User: What surface does this minibinder cover on its target, a DUF1496 domain-containing protein from Gammaproteobacteria?

Target sequence: MLKTKVLALAASCMVSTLSLNQIASANDRVAQVDVAQMAAAERSFYYPQRMNQYGRTDYIFIDATNGTQFCKEEGYNNSVGGSILCGEDESSYITFDWYQQQWVSKSTGSKNQCYPLYRTITCR

Starting binder: GLKPLTKEEIEEFMREAKENGESVEEIAERIAELMRERGYSELAVENILEDLRMMADYFEENPNYDLIKTFLIHAISNAPNRDAQ

The two are predicted to dock like this:
């Protein structure tokens, strides 16, 4: 009977069904872990700073690229929000140079100008 | 392809915005359109718009045109490099 031998292949399909159950259970576990990690892993960083090559720390210039890089360095997936610090008294700020793959300082040039710096970065 | 916006073009863009009293929303609309015309990716445009939205919340009544200009010069000049990744 061809269907009886297909039943032995259905035992192989039960191995596939076990794989589907494992996949479903893994998806459930991954979904539960992802939800718990998202809830626990979202974090706001206050007055975030980075260090340049010379050991000087500065506030980070507002740029989605800088926010994303900061969050990835802190172990998160992306930047999902933030708030502004007006940098009128700052002589420099820090930004990520993706060509050099490092945080670099830039001169503000003028202390009478509000430079858009992160007061907070929220990571997820 | 891409025809990058220069610092001088961004300065002129912002001079117009200031003369016309444009809101942050109007600036965002115009810069997004200009960036698309120049061949910037939608990701680059979306990043600029996200940052401008955060700045709009900060200003409350009137835009700080010098702050927006400083931001656009920095962020747009780096936008093509991210697309190359």
């Amino acid at each position: 009977m061809l269907k009886t031998k297909v039943l032995a292949l259905a035992a192989s399909c039960m191995v596939s069904t076990l794989s589907l159950n494992q996949i479903a259970s893994a998806n459930d576990r991954v979904a539960q872990v992802d939800v718990a990690q998202m809830a626990a892993a979202e974090r706001s960083f206050y007055y975030p700073q980075r260090m340049n090559q010379y050991g000087r720390t500065d506030y980070i210039f507002i740029d989605a690229t800088n926010g994303t890089q900061f969050c990835k360095e802190e172990g998160y997936n992306n930047s999902v929000g933030g708030s502004i610090l007006c940098g009128e008294d700052e002589s420099s700020y820090i930004t990520f140079d993706w060509y050099q793959q490092q945080w670099v300082s830039k001169s503000t040039g003028s202390k009478n100008q509000c430079y858009p710096l992160y007061r907070t970065i929220t990571c997820r | 392809g891409l025809k990058p916006l220069t610092k001088e073009e961004i300065e002129e863009f912002m001079r117009e915005a200031k003369e016309n009293g444009e809101s942050v929303e109007e600036i965002a609309e115009r810069i997004a359109e200009l960036m698309r015309e120049r061949g910037y990716s939608e990701l680059a445009v979306e990043n600029i718009l996200e940052d401008l939205r955060m700045m709009a919340d900060y200003f409350e009544e009137n835009p700080n045109y010098d702050l927006i200009k400083t931001f656009l010069i920095h962020a747009i000049s780096n936008a093509p490099n991210r697309d190359a990744q």

Model: It covers several strands, the neighboring loops and a short helix. Binder helix 3 lies along target I62, D63, A64 and I84, helix 4 meets F61, Y115 and P116, and the following loop reaches W98. All structures and effects here come from comparing computer predictions, and none is measured.

User: Binder L67 rests against target C114 and P116. What does L67→K do?

Model: It brings a large predicted loss, and the complex can no longer be placed reliably. A charged lysine probably suits this nonpolar patch poorly.

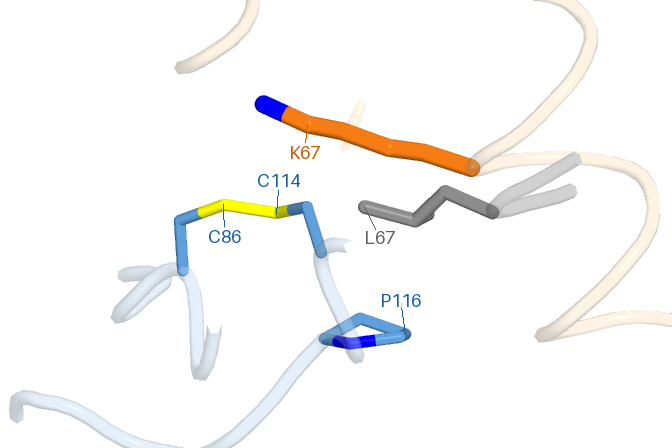
L67→K beside target C86, C114 and P116, with the old side chain gray, the new one orange and target residues blue. Throughout, dashed lines are the polar contacts of just the one model drawn; the text goes by what most predictions agree on, which may be fewer bonds.

User: In the binder's loop, N81 touches target W98. How about N81→F?

Model: The prediction is essentially unchanged. The phenylalanine finds no lasting partner, so its ring seems to add nothing.

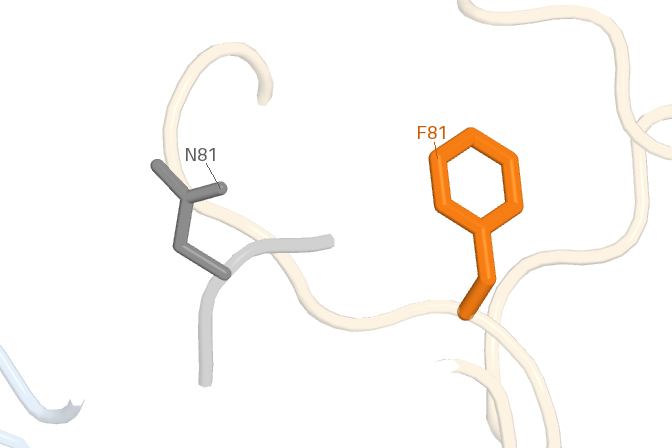
N81→F, with the old binder overlaid on the new pose and no target residue near enough to draw.

User: And shrinking that same W98 neighbor, N81→A?

Model: Again there is no predicted gain or loss. Alanine only grazes target W98. With large and small replacements both tolerated, this side chain appears to matter little.

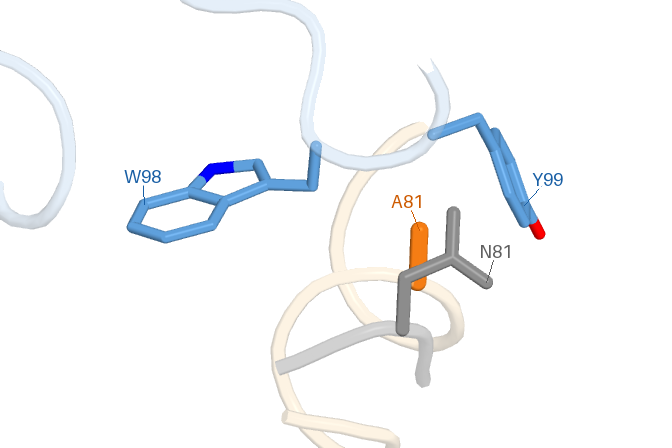
N81→A with target W98 and Y99.

User: Binder T70 contacts target F61 and Y115 and hydrogen-bonds to Q113. What follows from T70→I?

Model: A predicted gain, and this mutant becomes the current lead. Isoleucine gives up the hydrogen bond and lies against target Q113 and Y115. It keeps threonine's branching near the backbone while adding nonpolar surface, which likely suits the tyrosine ring.

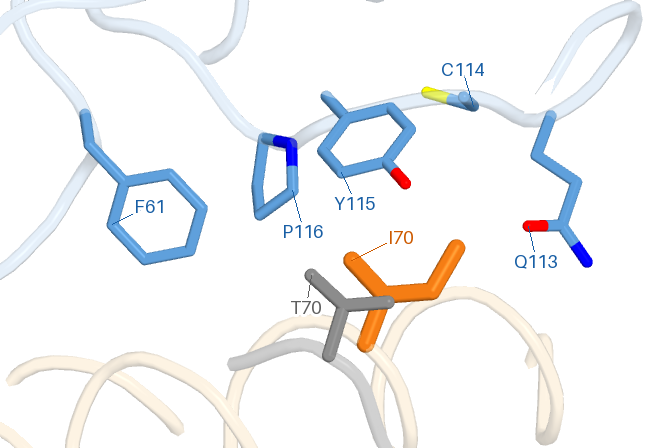
T70→I among target F61, Q113, Y115 and P116.

User: Binder D51 touches target I62, D63 and A64, hydrogen-bonds to the A64 backbone, and sits near the like charge of D63. What about D51→T?

Model: The predicted result is level, so the current lead keeps D51. Threonine retains the backbone bond and the D63 contact, while binder N47 gains hydrogen bonds to target D63, A64 and T65. Relief from repulsion may offset the reduced packing.

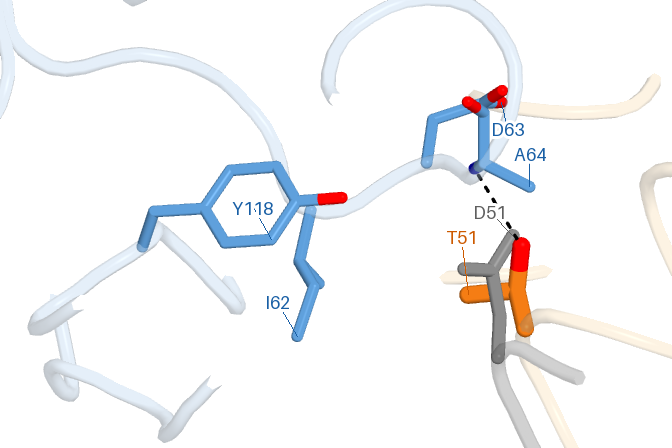
D51→T with target I62, D63, A64 and Y118.

User: In the current lead, F71 only brushes target F61, I62 and P116. How does F71→P fare?

Model: It shows a predicted loss. Proline contacts target F61 and P116, but binder D51 loses packing and binder H74 trades its hydrogen bond with target Y93 for one with D63. Removing the ring may unsettle these neighbors, and proline can also distort a helix.

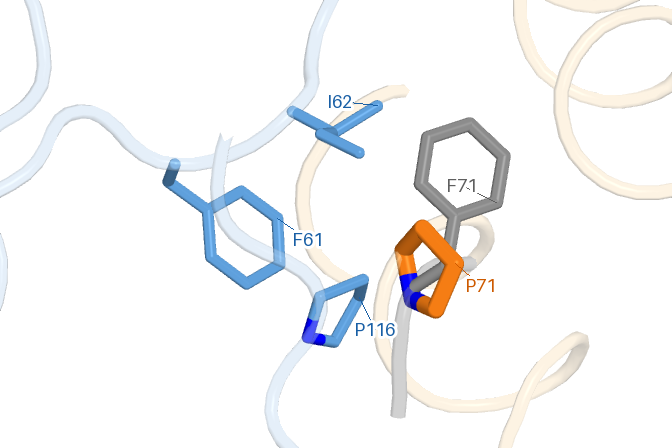
F71→P with target F61, I62 and P116.

User: Binder M54 nestles against target I62, G82 and Y118. What happens with M54→H?

Model: The predicted loss is large, with no dependable bound arrangement. A rigid, polar ring probably cannot replace a flexible, nonpolar chain in the space beside the target's glycine.

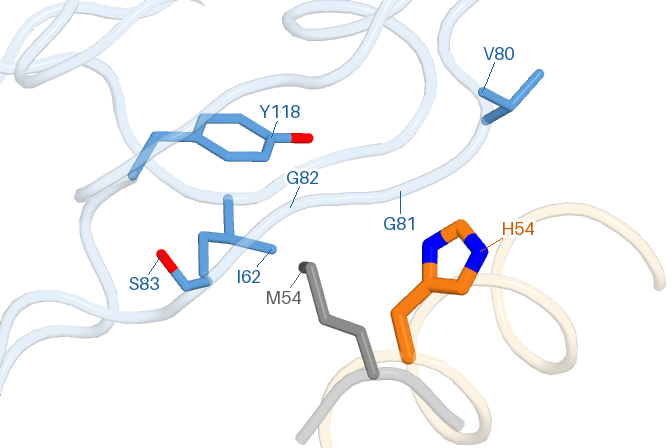
M54→H near target I62, G82, S83 and Y118.

User: Next door, binder M55 leans on target I84. And M55→N?

Model: That is a large predicted loss as well. Asparagine scarcely reaches target I62 and I84, and binder N47, D51 and M54 all lose contacts, although binder N81 gains some around target D97 and W98. The short, polar side chain seems to loosen the seating of helix 3.

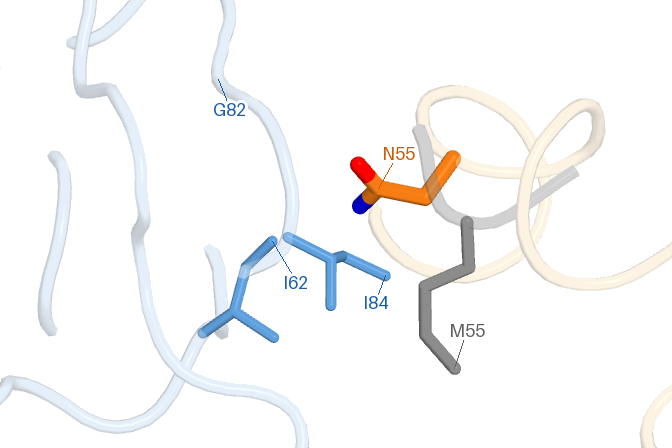
M55→N with target I62, G82 and I84.

User: The current lead's I70 lies against target Q113 and Y115. What does I70→M give?

Model: A large predicted loss. Methionine keeps only the Y115 contact. Being nonpolar is apparently not enough here, and isoleucine's compact, branched shape may be what fits.

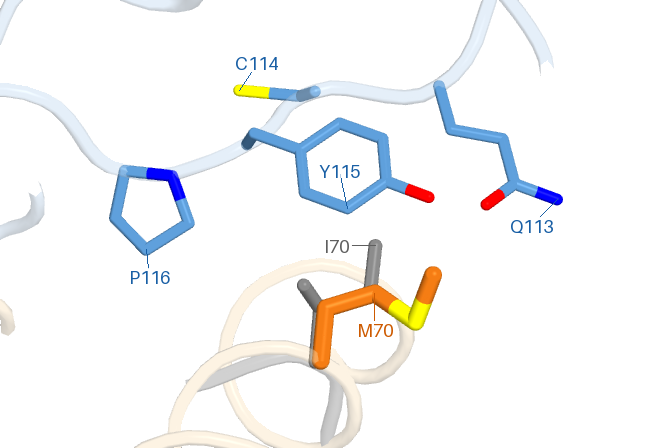
I70→M with target Q113, C114, Y115 and P116.

User: Binder P80 sits against target W98. Does P80→A matter?

Model: The prediction hardly moves, and proline stays. Alanine makes no consistent contact, while binder N78 picks up a hydrogen bond to target T95. The proline's contact looks dispensable, or is perhaps compensated.

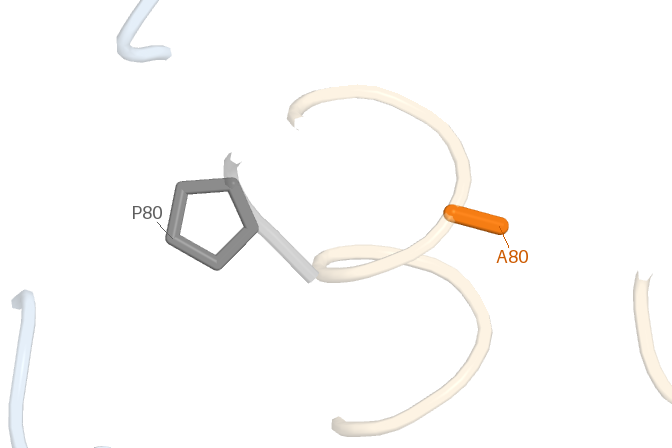
P80→A, with the old binder overlaid on the new pose and no target residue within drawing range.

User: Back at binder I70, beside target Q113 and Y115, what about I70→E?

Model: The mutation causes a large predicted loss, even though glutamate touches both residues and hydrogen-bonds to Q113. Partly burying a charge may be costly, and like methionine, glutamate lacks the early branch that threonine and isoleucine share.

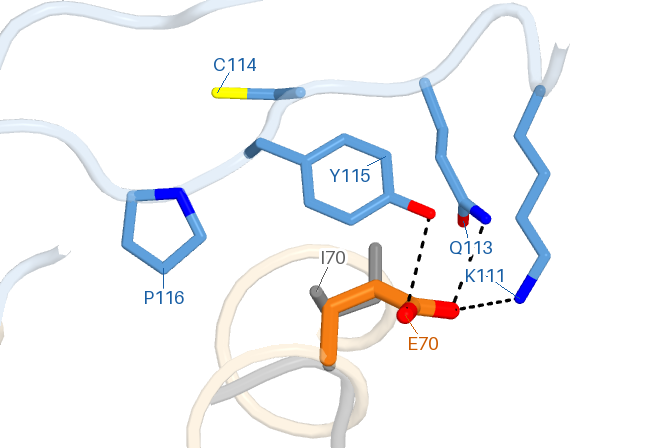
I70→E near target K111, Q113, Y115 and P116.

User: How does M54→K fare, at the binder position facing target I62, G82 and Y118?

Model: It produces a large predicted loss and leaves the binder's placement uncertain. Lysine is long and flexible like methionine, but charged. Together with histidine, it suggests that this spot needs a nonpolar occupant.

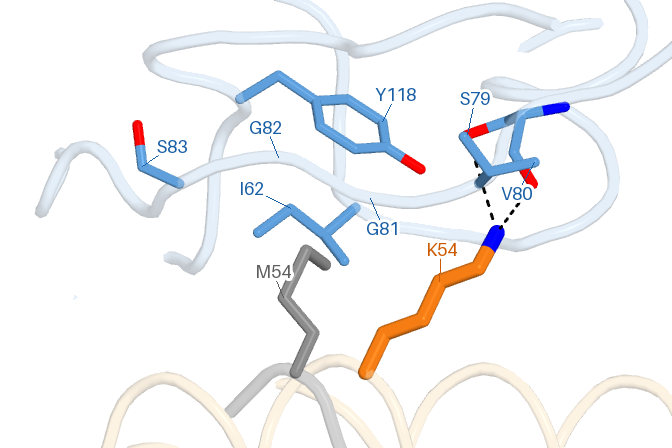
M54→K near target I62, G82, S83 and Y118.

User: Binder N47 touches target A64 and hydrogen-bonds to T65. What is the effect of N47→V?

Model: No trustworthy complex emerges, a large predicted loss. Valine's side chain cannot make that hydrogen bond, which may help anchor helix 3 to the target's short helix.

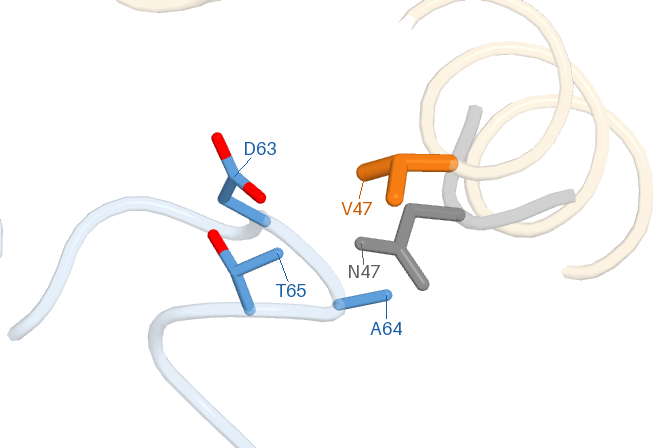
N47→V with target D63, A64 and T65.

User: Binder D51 meets target I62 and D63 and bonds to the A64 backbone. What if it grows, with D51→E?

Model: The result is a predicted loss. Glutamate keeps the backbone bond and remains near the negative D63, but no longer touches I62. Since threonine is tolerated, the extra length is the likely problem.

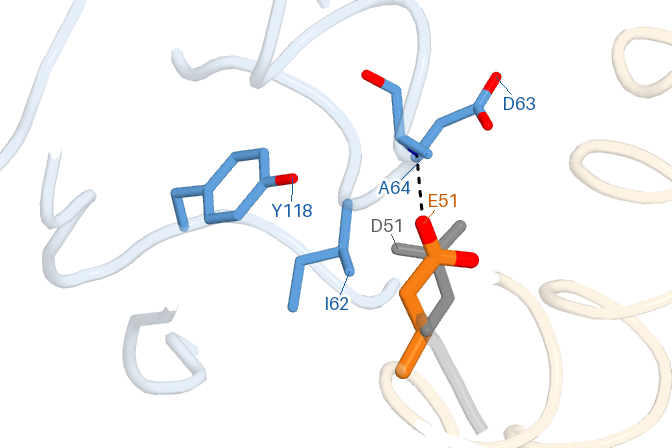
D51→E with target I62, D63, A64 and Y118.

User: Binder H74 sits among target F61, Y93 and Y115, hydrogen-bonding to Y93. And H74→M?

Model: Here the predicted loss is large, and the way the two chains meet becomes unclear. Histidine offers both a flat ring for these aromatics and a polar atom for the tyrosine hydroxyl. Methionine probably reproduces neither role.

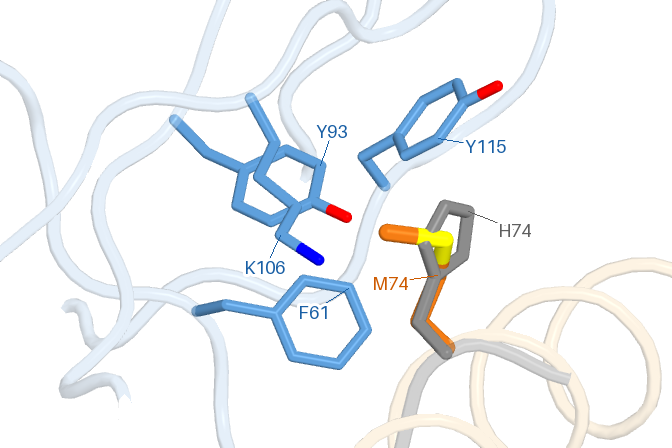
H74→M, overlaid on the earlier design's pose, with target F61, Y93, K106 and Y115.

User: What does F71→I do to the binder's light contact with target F61, I62 and P116?

Model: It gives a predicted loss. Isoleucine touches P116, but as with proline, binder D51 loses packing and binder H74 loses its bond to target Y93. The shared pattern suggests that the ring helps position its neighbors.

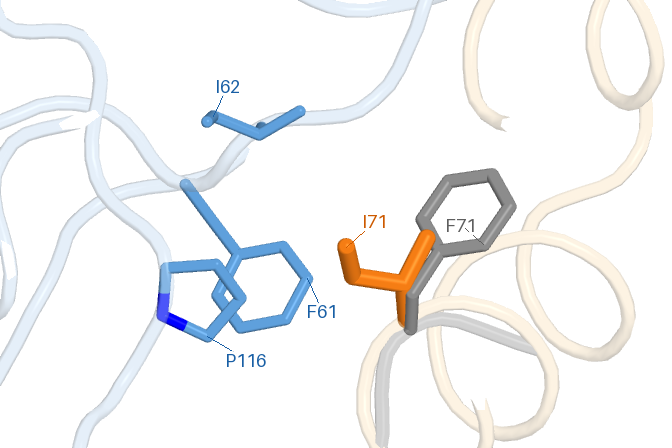
F71→I with target F61, I62 and P116.

User: And F71→Y, beside those same three target residues?

Model: This mutant yields a large predicted gain and becomes the current lead, carrying I70 with it. Tyrosine still only skims the three residues, while binder N78 gains a hydrogen bond to the backbone of target F96. Keeping a ring fits the earlier results, but the contacts do not explain why the hydroxyl helps so much.

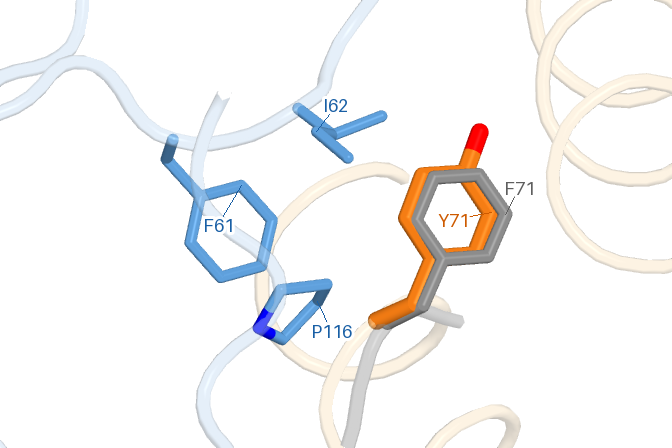
F71→Y with target F61, I62 and P116.

User: Binder A75 makes slight contact with target D63. What comes of A75→Y?

Model: A predicted loss. Tyrosine adds little contact of its own. Binder R82 gains a salt bridge to target D63, but binder N78 and P80 lose their contacts with target F96 and W98. The bulk may displace the end of helix 4 and its loop.

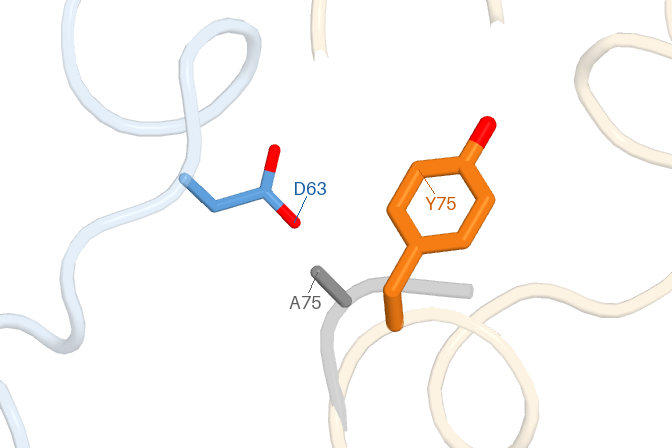
A75→Y beside target D63.

User: Binder Y58 lies on target I84. How does Y58→I turn out?

Model: It comes out as a large predicted loss. Isoleucine still touches I84, yet binder N78 and P80 again lose their contacts with target F96 and W98. The broad ring may help set the binder's angle, though the local contacts leave the cause unclear.

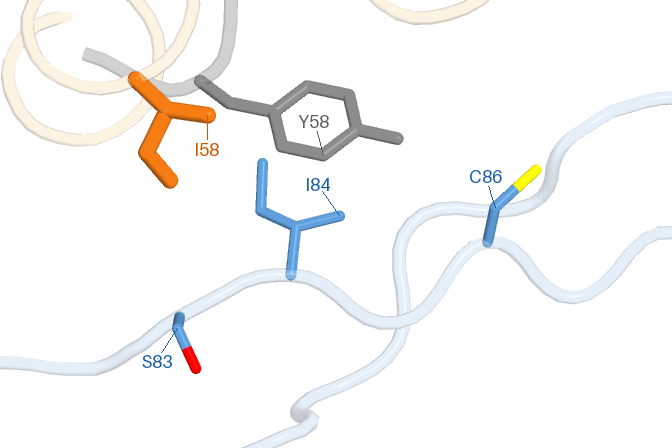
Y58→I with target S83, I84 and C86.

User: Which design is best overall, and what does this target want?

Model: The best carries T70→I and F71→Y. It is a large predicted gain over the start, with a confidently modelled interface.

Final binder: GLKPLTKEEIEEFMREAKENGESVEEIAERIAELMRERGYSELAVENILEDLRMMADYFEENPNYDLIKIYLIHAISNAPNRDAQ

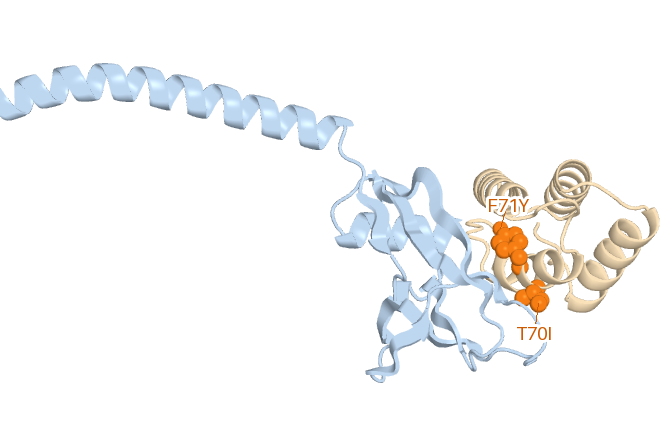
The final complex, with the target pale blue, the binder pale orange and the changed side chains as orange spheres.

The predictions favor a nonpolar center: binder M54 against target I62 and G82, M55 and the aromatic Y58 on target I84, and L67 on target C114 and P116. Binder position 70 does best with branched, nonpolar isoleucine against target Y115, and position 71 with a ring, preferably tyrosine.

Around that center, they favor hydrogen bonds from binder N47 to target T65, from binder H74 to target Y93, and from a short polar residue at binder position 51 to the target's A64 backbone. Binder loop positions 80 and 81 tolerate the changes tried.

They disfavor charged or polar replacements at binder positions 54, 55 and 67, long unbranched chains at 70, extra length at 51, bulk at 75, and removing the ring at 58, 71 or 74.